Scientist: The site on the PID domain of human C-Jun-amino-terminal kinase-interacting protein 1 combines a strand edge that offers backbone hydrogen bonds, an aromatic helix face, and nearby lysines and histidines. How does one minibinder satisfy them all?

The target is: SDWVDQFRVKFLGSVQVPYHKGNDVLCAAMQKIATTRRLTVHFNPPSSCVLEISVRGVKIGVKADDSQEAKGNKCSHFFQLKNISFCGYHPKNNKYFGFITKHPADHRFACHVFVSEDSTKALAESVGRAFQQFYKQFVE

The starting binder is: QPEPEDHDPPGAPSIQGVLKDLARELKREMNRAGGEERERLRREYKRALRAMIDLLREPIRDIEAQGRNDEETRRHLAYLRRELAEAEAELRQ

Folding the sequences together gives this model.
Amino acid sequence: SDWVDQFRVKFLGSVQVPYHKGNDVLCAAMQKIATTRRLTVHFNPPSSCVLEISVRGVKIGVKADDSQEAKGNKCSHFFQLKNISFCGYHPKNNKYFGFITKHPADHRFACHVFVSEDSTKALAESVGRAFQQFYKQFVE
Amino acid sequence: QPEPEDHDPPGAPSIQGVLKDLARELKREMNRAGGEERERLRREYKRALRAMIDLLREPIRDIEAQGRNDEETRRHLAYLRRELAEAEAELRQ
């Protein structure tokens, strides 16, 4: 089917991680970003964005401020589903969400971390459904 | 019981876990079917196994290329290599 789910979140950052999956990997990435942001919060406010989930992948529509609105696609990033290995939310605070992608230029992975005003359980479930549908279509 | 876990924790989906669940379901359906339906499901099952093998081989190579030799890295590689060997053995059946 041809569905798209959307979730309003704030992008906190991305960090290189050594493994492609695991709650420990996700939690470590979230901690690194939280530590870094505490040191620089007044210089690096989080960006509001919309995550769009579908069988094609995850699109990050990052909203530009008014002084940057002239660039049509600078606030958009797209990750093909085949390049997303894992996602999840922090077990102690389900408002924190992340997903892990393959980094094409080195042998490390990247974890992209977000926070929401609401639980991100539905967001994680949407990515799970996208994985399920993508691979069911692949093997049929 | 291996470490890391055999399956994804709730609310933490992975491509590897999804393919493993799909392969298990296809095997169950294949075992209940006969004739042409069984052969179709067998082909789908083998495609799921091949996809899983490819998805396991890439991160193994990437993690090996990092050159780390600590206990955590060895545990991750051991887990992935076991999963790969299981899928390869199943594909040959």
């Amino acid at each position: 089917s041809d569905w798209v789910d959307q979730f309003r979140v704030k992008f906190l950052g991305s960090v290189q991680v050594p493994y492609h999956k695991g709650n420990d990997v996700l939690c470590a990435a979230m901690q690194k970003i939280a530590t870094t942001r505490r040191l620089t919060v007044h210089f690096n406010p989080p960006s509001s964005c919309v995550l769009e989930i579908s069988v094609r992948g995850v699109k990050i529509g990052v909203k530009a401020d008014d002084s940057q609105e002239a660039k049509g696609n600078k606030c958009s990033h797209f990750f093909q589903l085949k390049n997303i290995s894992f996602c999840g939310y922090h077990p102690k605070n389900n408002k924190y969400f992340g997903f892990i992608t393959k980094h094409p230029a080195d042998h490390r992975f990247a974890c992209h971390v977000f926070v929401s005003e609401d639980s991100t359980k539905a967001l994680a479930e949407s990515v799970g459904r996208a994985f399920q549908q993508f691979y069911k279509q692949f093997v049929e | 019981q291996p470490e890391p876990e055999d399956h994804d924790p709730p609310g933490a989906p992975s491509i590897q876990g999804v393919l493993k669940d799909l392969a298990r379901e296809l095997k169950r359906e294949m075992n209940r079917a006969g004739g042409e339906e069984r052969e179709r499901l067998r082909r789908e099952y083998k495609r799921a196994l091949r996809a899983m093998i490819d998805l396991l081989r890439e991160p193994i190579r990437d993690i090996e290329a990092q050159g780390r030799n600590d206990e955590e890295t060895r545990r991750h590689l051991a887990y992935l290599r076991r999963e790969l060997a299981e899928a390869e053995a199943e594909l040959r059946q």

Colleague: A short binder strand pairs with the target's edge around Cys87. The binder's first two helices meet the target helix bearing Phe131 and Tyr135, the second continues toward target His107, and the third lies against target Tyr19 and His20. The structures and changes in binding are all predicted, not measured.

Scientist: What happens with methionine in place of Gly11, in the loop before the binder's strand?

Colleague: That variant ranks worse. Glycine only grazes the target, whereas methionine lies against target Tyr89, Ala124 and Glu125 and bonds to Tyr89 through its backbone. Contacts with target Phe109 and Phe138 disappear elsewhere, so accommodating the bulk may disturb the wider fit.

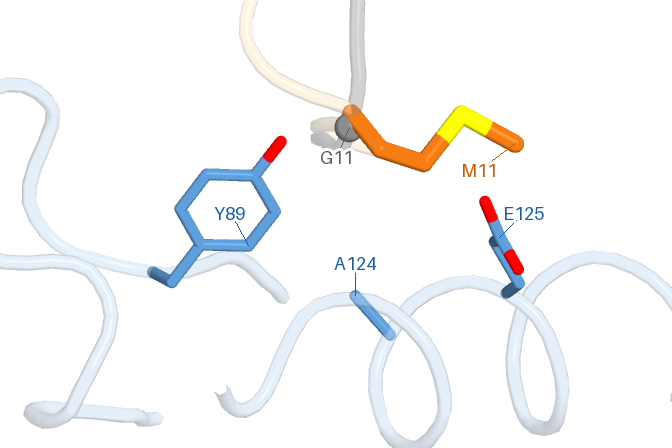
Methionine (orange) in place of Gly11 (gray), with target Tyr89, Ala124 and Glu125 in blue. These views use one predicted model apiece and draw its polar contacts as dashes; only those that persist from model to model count as bonds in the text.

Scientist: And valine in place of Ala65, in the second helix?

Colleague: It ranks about the same. Both side chains rest on target His107, and valine's extra carbons find no new partner.

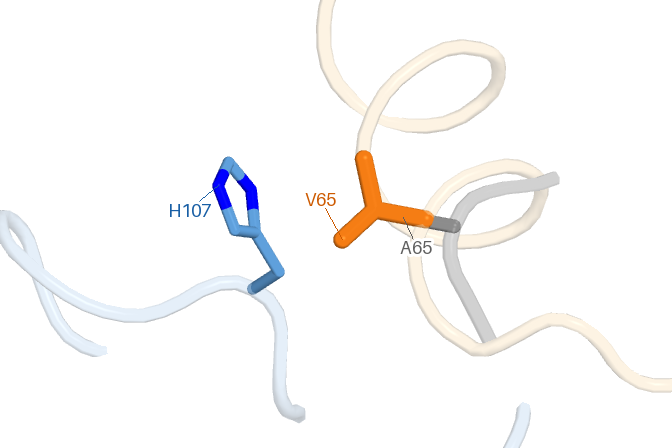
Valine in place of Ala65, with target His107.

Scientist: What about isoleucine in place of Ser14, in the strand?

Colleague: It is far less likely to bind, by the model. Serine sits against target Phe86, but with isoleucine the binder cannot be placed reliably. A bulky, branched side chain might crowd the strand pairing, though there are no dependable contacts to confirm that.

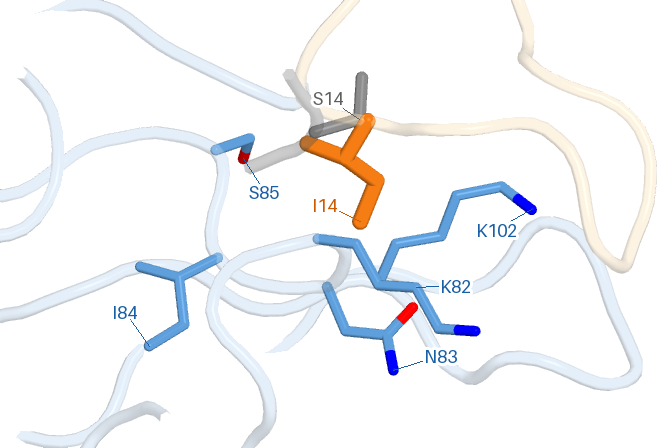
Isoleucine in place of Ser14, with the old binder overlaid on the new pose near target Lys82, Ile84 and Ser85.

Scientist: How does leucine in place of His76 fare, in the third helix?

Colleague: Predicted binding is essentially unchanged. Leucine takes over histidine's contact with target Tyr19, which apparently needs no polar ring.

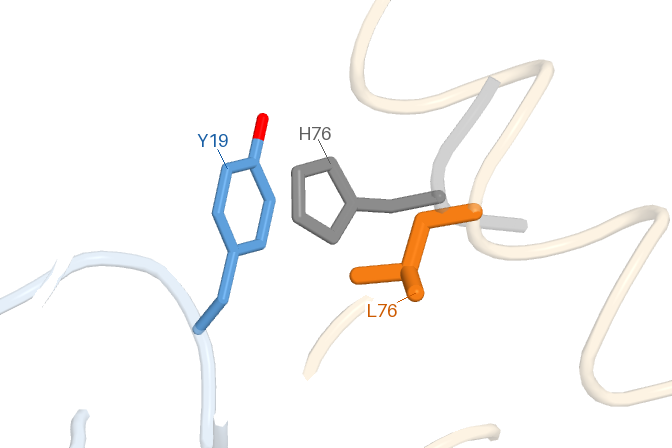
Leucine in place of His76, with target Tyr19.

Scientist: And tyrosine in place of Ile15, where the first helix begins?

Colleague: It is predicted to bind more weakly, so the starting design stays. Isoleucine nestles against target Phe131 and Tyr135. Tyrosine keeps Tyr135 and the backbone bond to target Ser85, but leaves Phe131 and touches target His20. The ring may be too large for isoleucine's space.

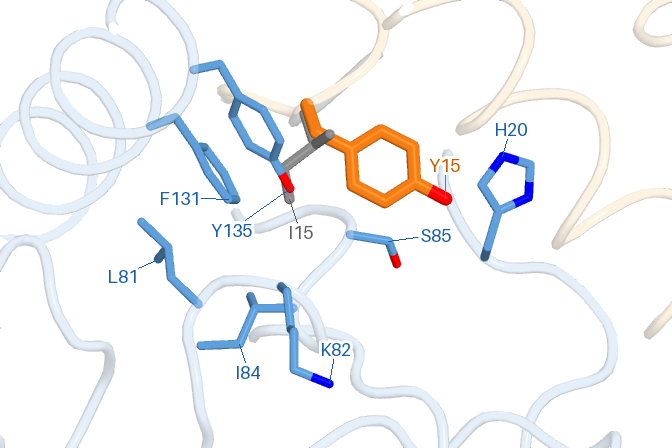
Tyrosine in place of Ile15, with target His20, Ser85, Phe131 and Tyr135.

Scientist: What does phenylalanine in place of Pro13 do in the strand?

Colleague: It comes out ahead in the prediction and becomes the best design so far. Phenylalanine keeps proline's backbone bond to target Cys87 and its contacts with Ala124, Gly128 and Phe131, while also reaching Glu125. Nearby, binder Gly11 gains a backbone bond with target Tyr89. Either broader packing or longer strand pairing, once proline's constraint is gone, could explain the gain.

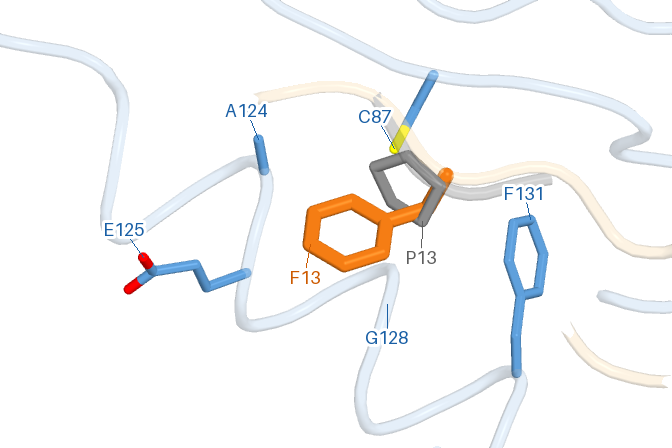
Phenylalanine in place of Pro13, with target Cys87, Ala124, Glu125, Gly128 and Phe131.

Scientist: From there, what about arginine in place of Phe13?

Colleague: The two rank about level, and phenylalanine stays. Arginine gives up target Ala124 and Glu125 but retains the Cys87 backbone bond and lies along Gly128 and Phe131. That suggests the earlier gain does not depend on an aromatic ring.

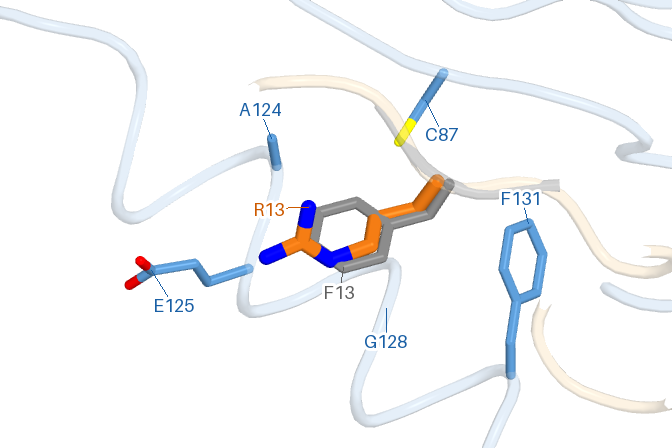
Arginine in place of Phe13, with target Cys87, Gly128 and Phe131.

Scientist: And lysine in place of Asp62, reversing a charge in the second helix?

Colleague: The prediction hardly moves. Aspartate forms a salt bridge with target Lys102 and a hydrogen bond to His107. Lysine bonds instead to the target backbone at His103 and Asp106, still touching His107 and Phe109. One set of polar contacts seems to substitute for another.

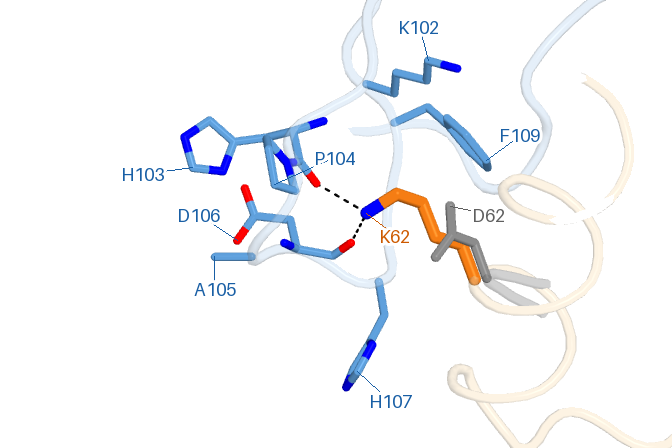
Lysine in place of Asp62, with target Lys102, His103, Asp106, His107 and Phe109.

Scientist: How about serine in place of Gly11, in the loop?

Colleague: It is about as likely to bind, by the model. Serine preserves glycine's backbone pairing with target Tyr89 and adds some contact with that residue. A small side chain appears tolerated, without evident benefit.

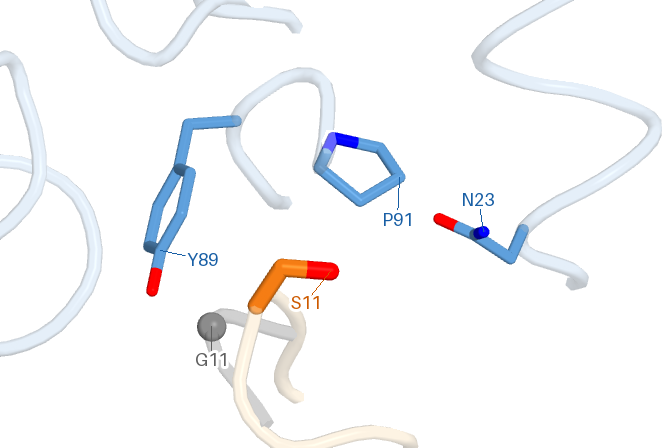
Serine in place of Gly11, with target Asn23, Tyr89 and Pro91.

Scientist: What comes of methionine in place of Leu19, in the first helix?

Colleague: There is no real change in rank. Either residue leans on target Tyr135, so the two hydrophobic side chains appear to do the same job.

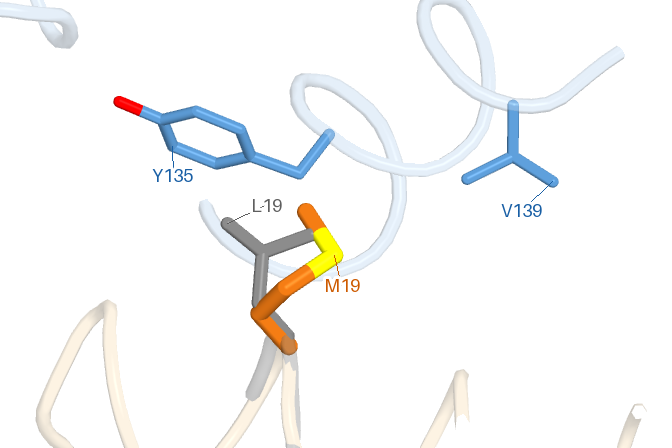
Methionine in place of Leu19, with target Tyr135 and Val139.

Scientist: And leucine in place of Gly11?

Colleague: This mutation is predicted to destabilize the complex. Like methionine, leucine presses against target Tyr89, Ala124 and Glu125. Its backbone still bonds to Tyr89, but the backbone-to-backbone pairing that glycine and serine make is gone. Larger side chains probably push this loop out of position.

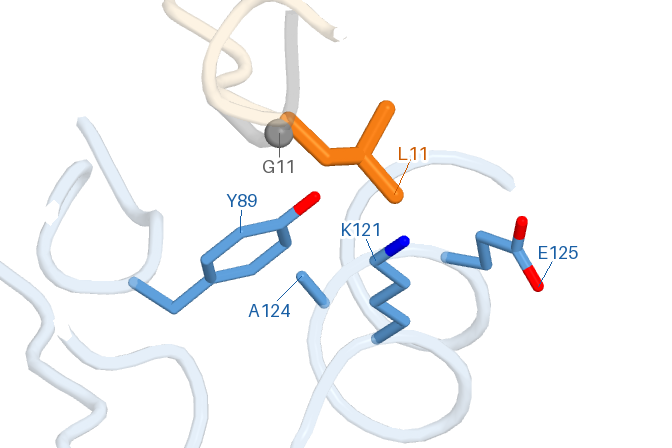
Leucine in place of Gly11, with target Tyr89, Ala124 and Glu125.

Scientist: What about phenylalanine in place of His76, in the third helix?

Colleague: It ranks slightly better, joining Phe13 in the best design so far. Histidine touches only target Tyr19, while phenylalanine spans Tyr19, His20 and Lys21. Since leucine reaches only Tyr19 and changes little, the modest gain may come from a broad nonpolar ring covering more of this loop.

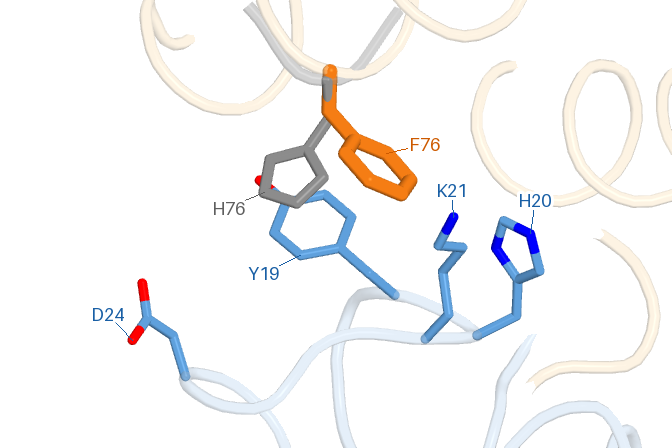
Phenylalanine in place of His76, with target Tyr19, His20 and Lys21.

Scientist: How does threonine in place of Glu58 fare, in the second helix?

Colleague: It comes out about even. Glutamate's salt bridge to target Lys102 is lost, as the shorter threonine scarcely reaches it. That pair may contribute little overall, as is common where water competes for charged groups.

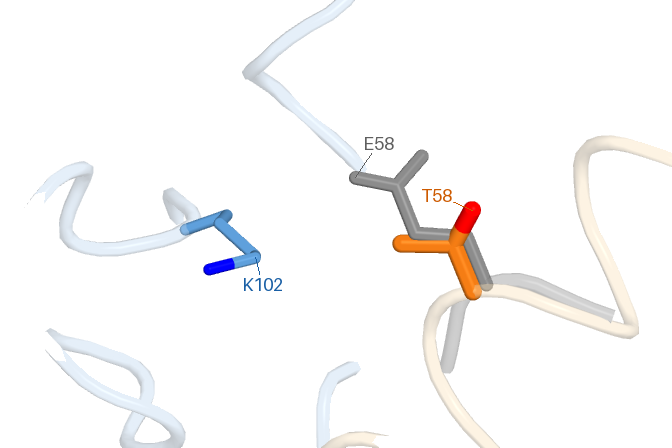
Threonine in place of Glu58, with target Lys102.

Scientist: And isoleucine in place of Arg68, in the loop after that helix?

Colleague: Predicted binding stays much the same. Arginine rests on target Pro18, whereas isoleucine makes no consistent contact, so this peripheral interaction looks dispensable.

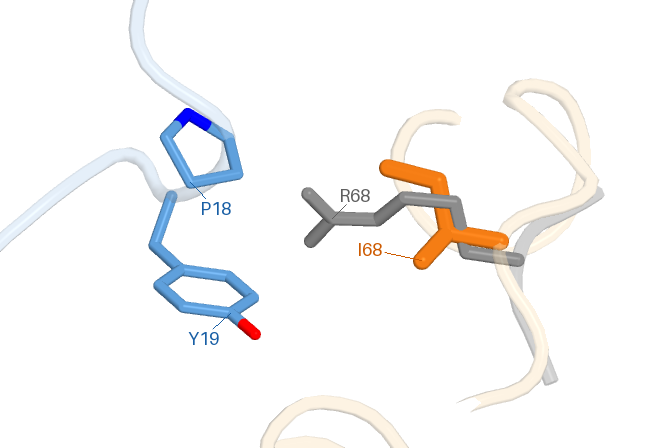
Isoleucine in place of Arg68, with target Pro18 and Tyr19.

Scientist: What happens with leucine in place of Asp62?

Colleague: It ranks alongside the best design so far. The salt bridge to target Lys102 and the hydrogen bond to His107 give way to nonpolar contact with those residues and Phe109. The packing may offset the lost polar bonds.

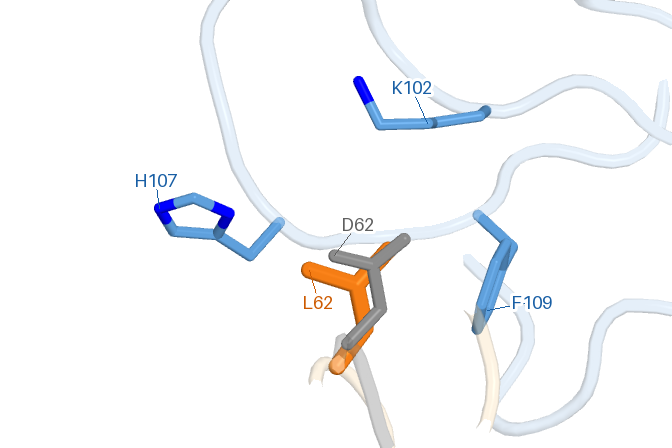
Leucine in place of Asp62, with target Lys102, His107 and Phe109.

Scientist: And glutamine in place of Ile15, in the first helix?

Colleague: That variant is predicted to bind more tightly and becomes the best design so far. Glutamine retains the backbone bond with target Ser85 and the packing against Phe131 and Tyr135. Its amide adds hydrogen bonds to Tyr135 and to the target backbone at Leu81 and Ile84. This pocket has polar groups that isoleucine cannot satisfy, and a slim, flexible amide seems to reach them where tyrosine does not.

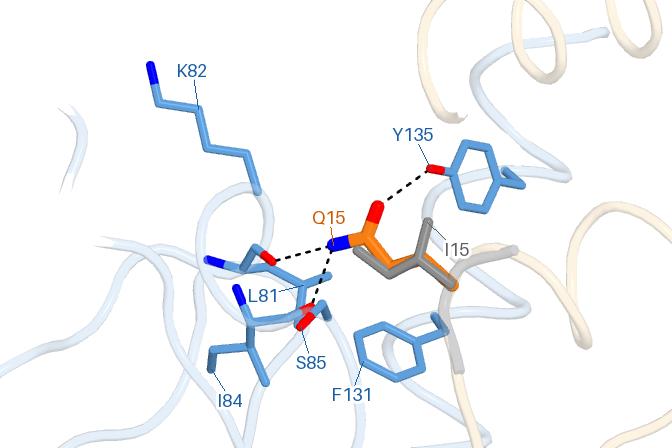
Glutamine in place of Ile15, with target Leu81, Ile84, Ser85, Phe131 and Tyr135.

Scientist: What about phenylalanine in place of Arg47, in the second helix?

Colleague: The ranking barely shifts. Arginine touches target Val139 and bonds to its backbone. Phenylalanine keeps the touch and exchanges the bond for contact with target Phe138, apparently an even trade.

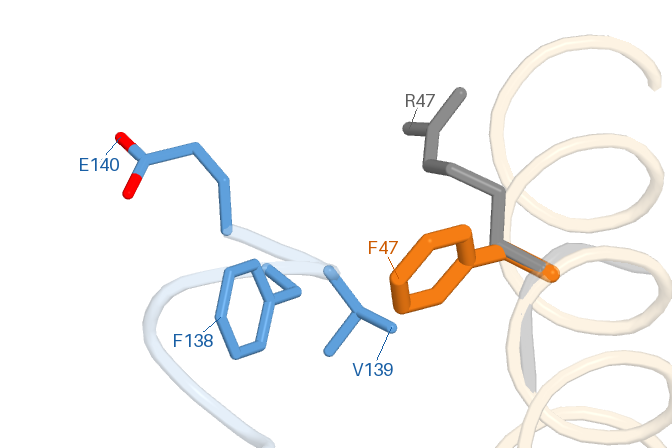
Phenylalanine in place of Arg47, with target Phe138, Val139 and Glu140.

Scientist: How about glutamate in place of Asp62?

Colleague: It is predicted to bind about equally well. The longer acid keeps the hydrogen bond to target His107 and moves its packing from His107 to Phe109. Together with lysine and leucine, it suggests a position with little preference for charge.

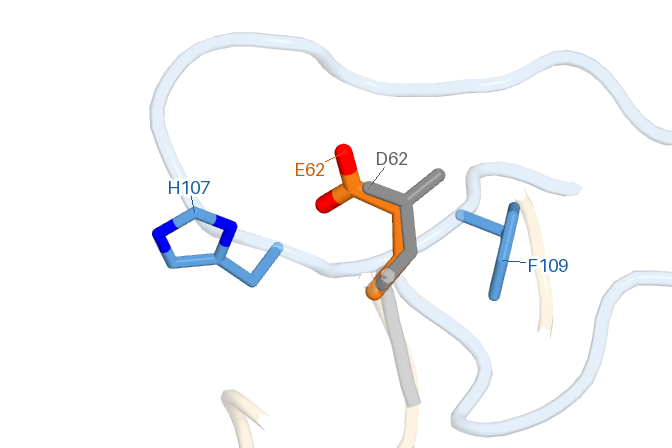
Glutamate in place of Asp62, with target His107 and Phe109.

Scientist: And phenylalanine in place of Ala12, in the strand?

Colleague: It comes out neither ahead nor behind, so alanine stays. Alanine touches target Phe86, and phenylalanine adds Asn23, Leu26 and Gly88. The contacts do not explain why that extra coverage brings no gain.

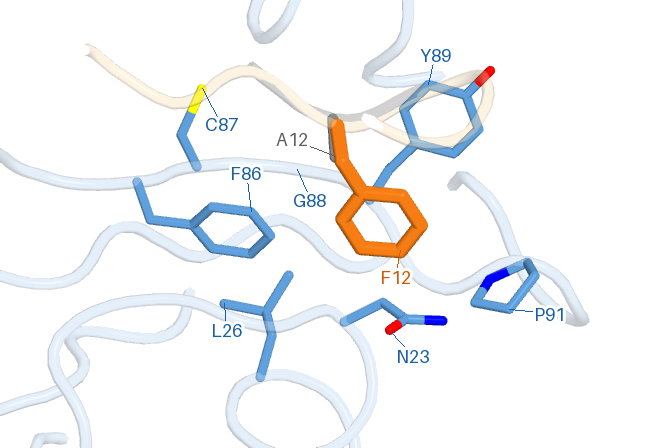
Phenylalanine in place of Ala12, with target Asn23, Leu26, Phe86 and Gly88.

Scientist: Which design is best overall?

Colleague: The one with phenylalanine in place of Pro13, glutamine in place of Ile15 and phenylalanine in place of His76. It ranks far better than the start, and its interface is predicted with confidence.

Its sequence is: QPEPEDHDPPGAFSQQGVLKDLARELKREMNRAGGEERERLRREYKRALRAMIDLLREPIRDIEAQGRNDEETRRFLAYLRRELAEAEAELRQ

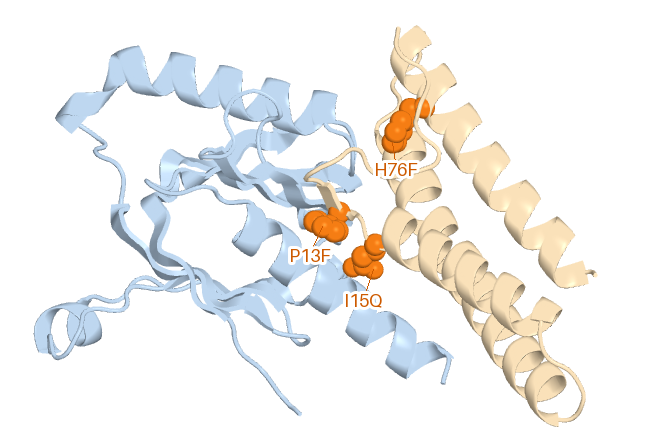
The final complex, with the target pale blue, the binder pale orange, and the mutated Phe13, Gln15 and Phe76 side chains as orange spheres.

Scientist: So what does this target want from a binder?

Colleague: The predictions favor backbone pairing from binder positions 11, 13 and 15 to target Tyr89, Cys87 and Ser85. Along that stretch they favor glycine or serine at 11, a large residue such as phenylalanine or arginine rather than proline at 13, and glutamine at 15, which both packs and hydrogen bonds. Leucine or methionine at binder position 19 covers target Tyr135, and phenylalanine at 76 adds a little against the target's Tyr19 loop.

Binder positions 12, 47, 58, 62, 65 and 68 accept the mutations tried without improving. What the predictions disfavor is misplaced bulk around the paired strand: methionine or leucine at 11, tyrosine at 15 and, above all, isoleucine in place of Ser14.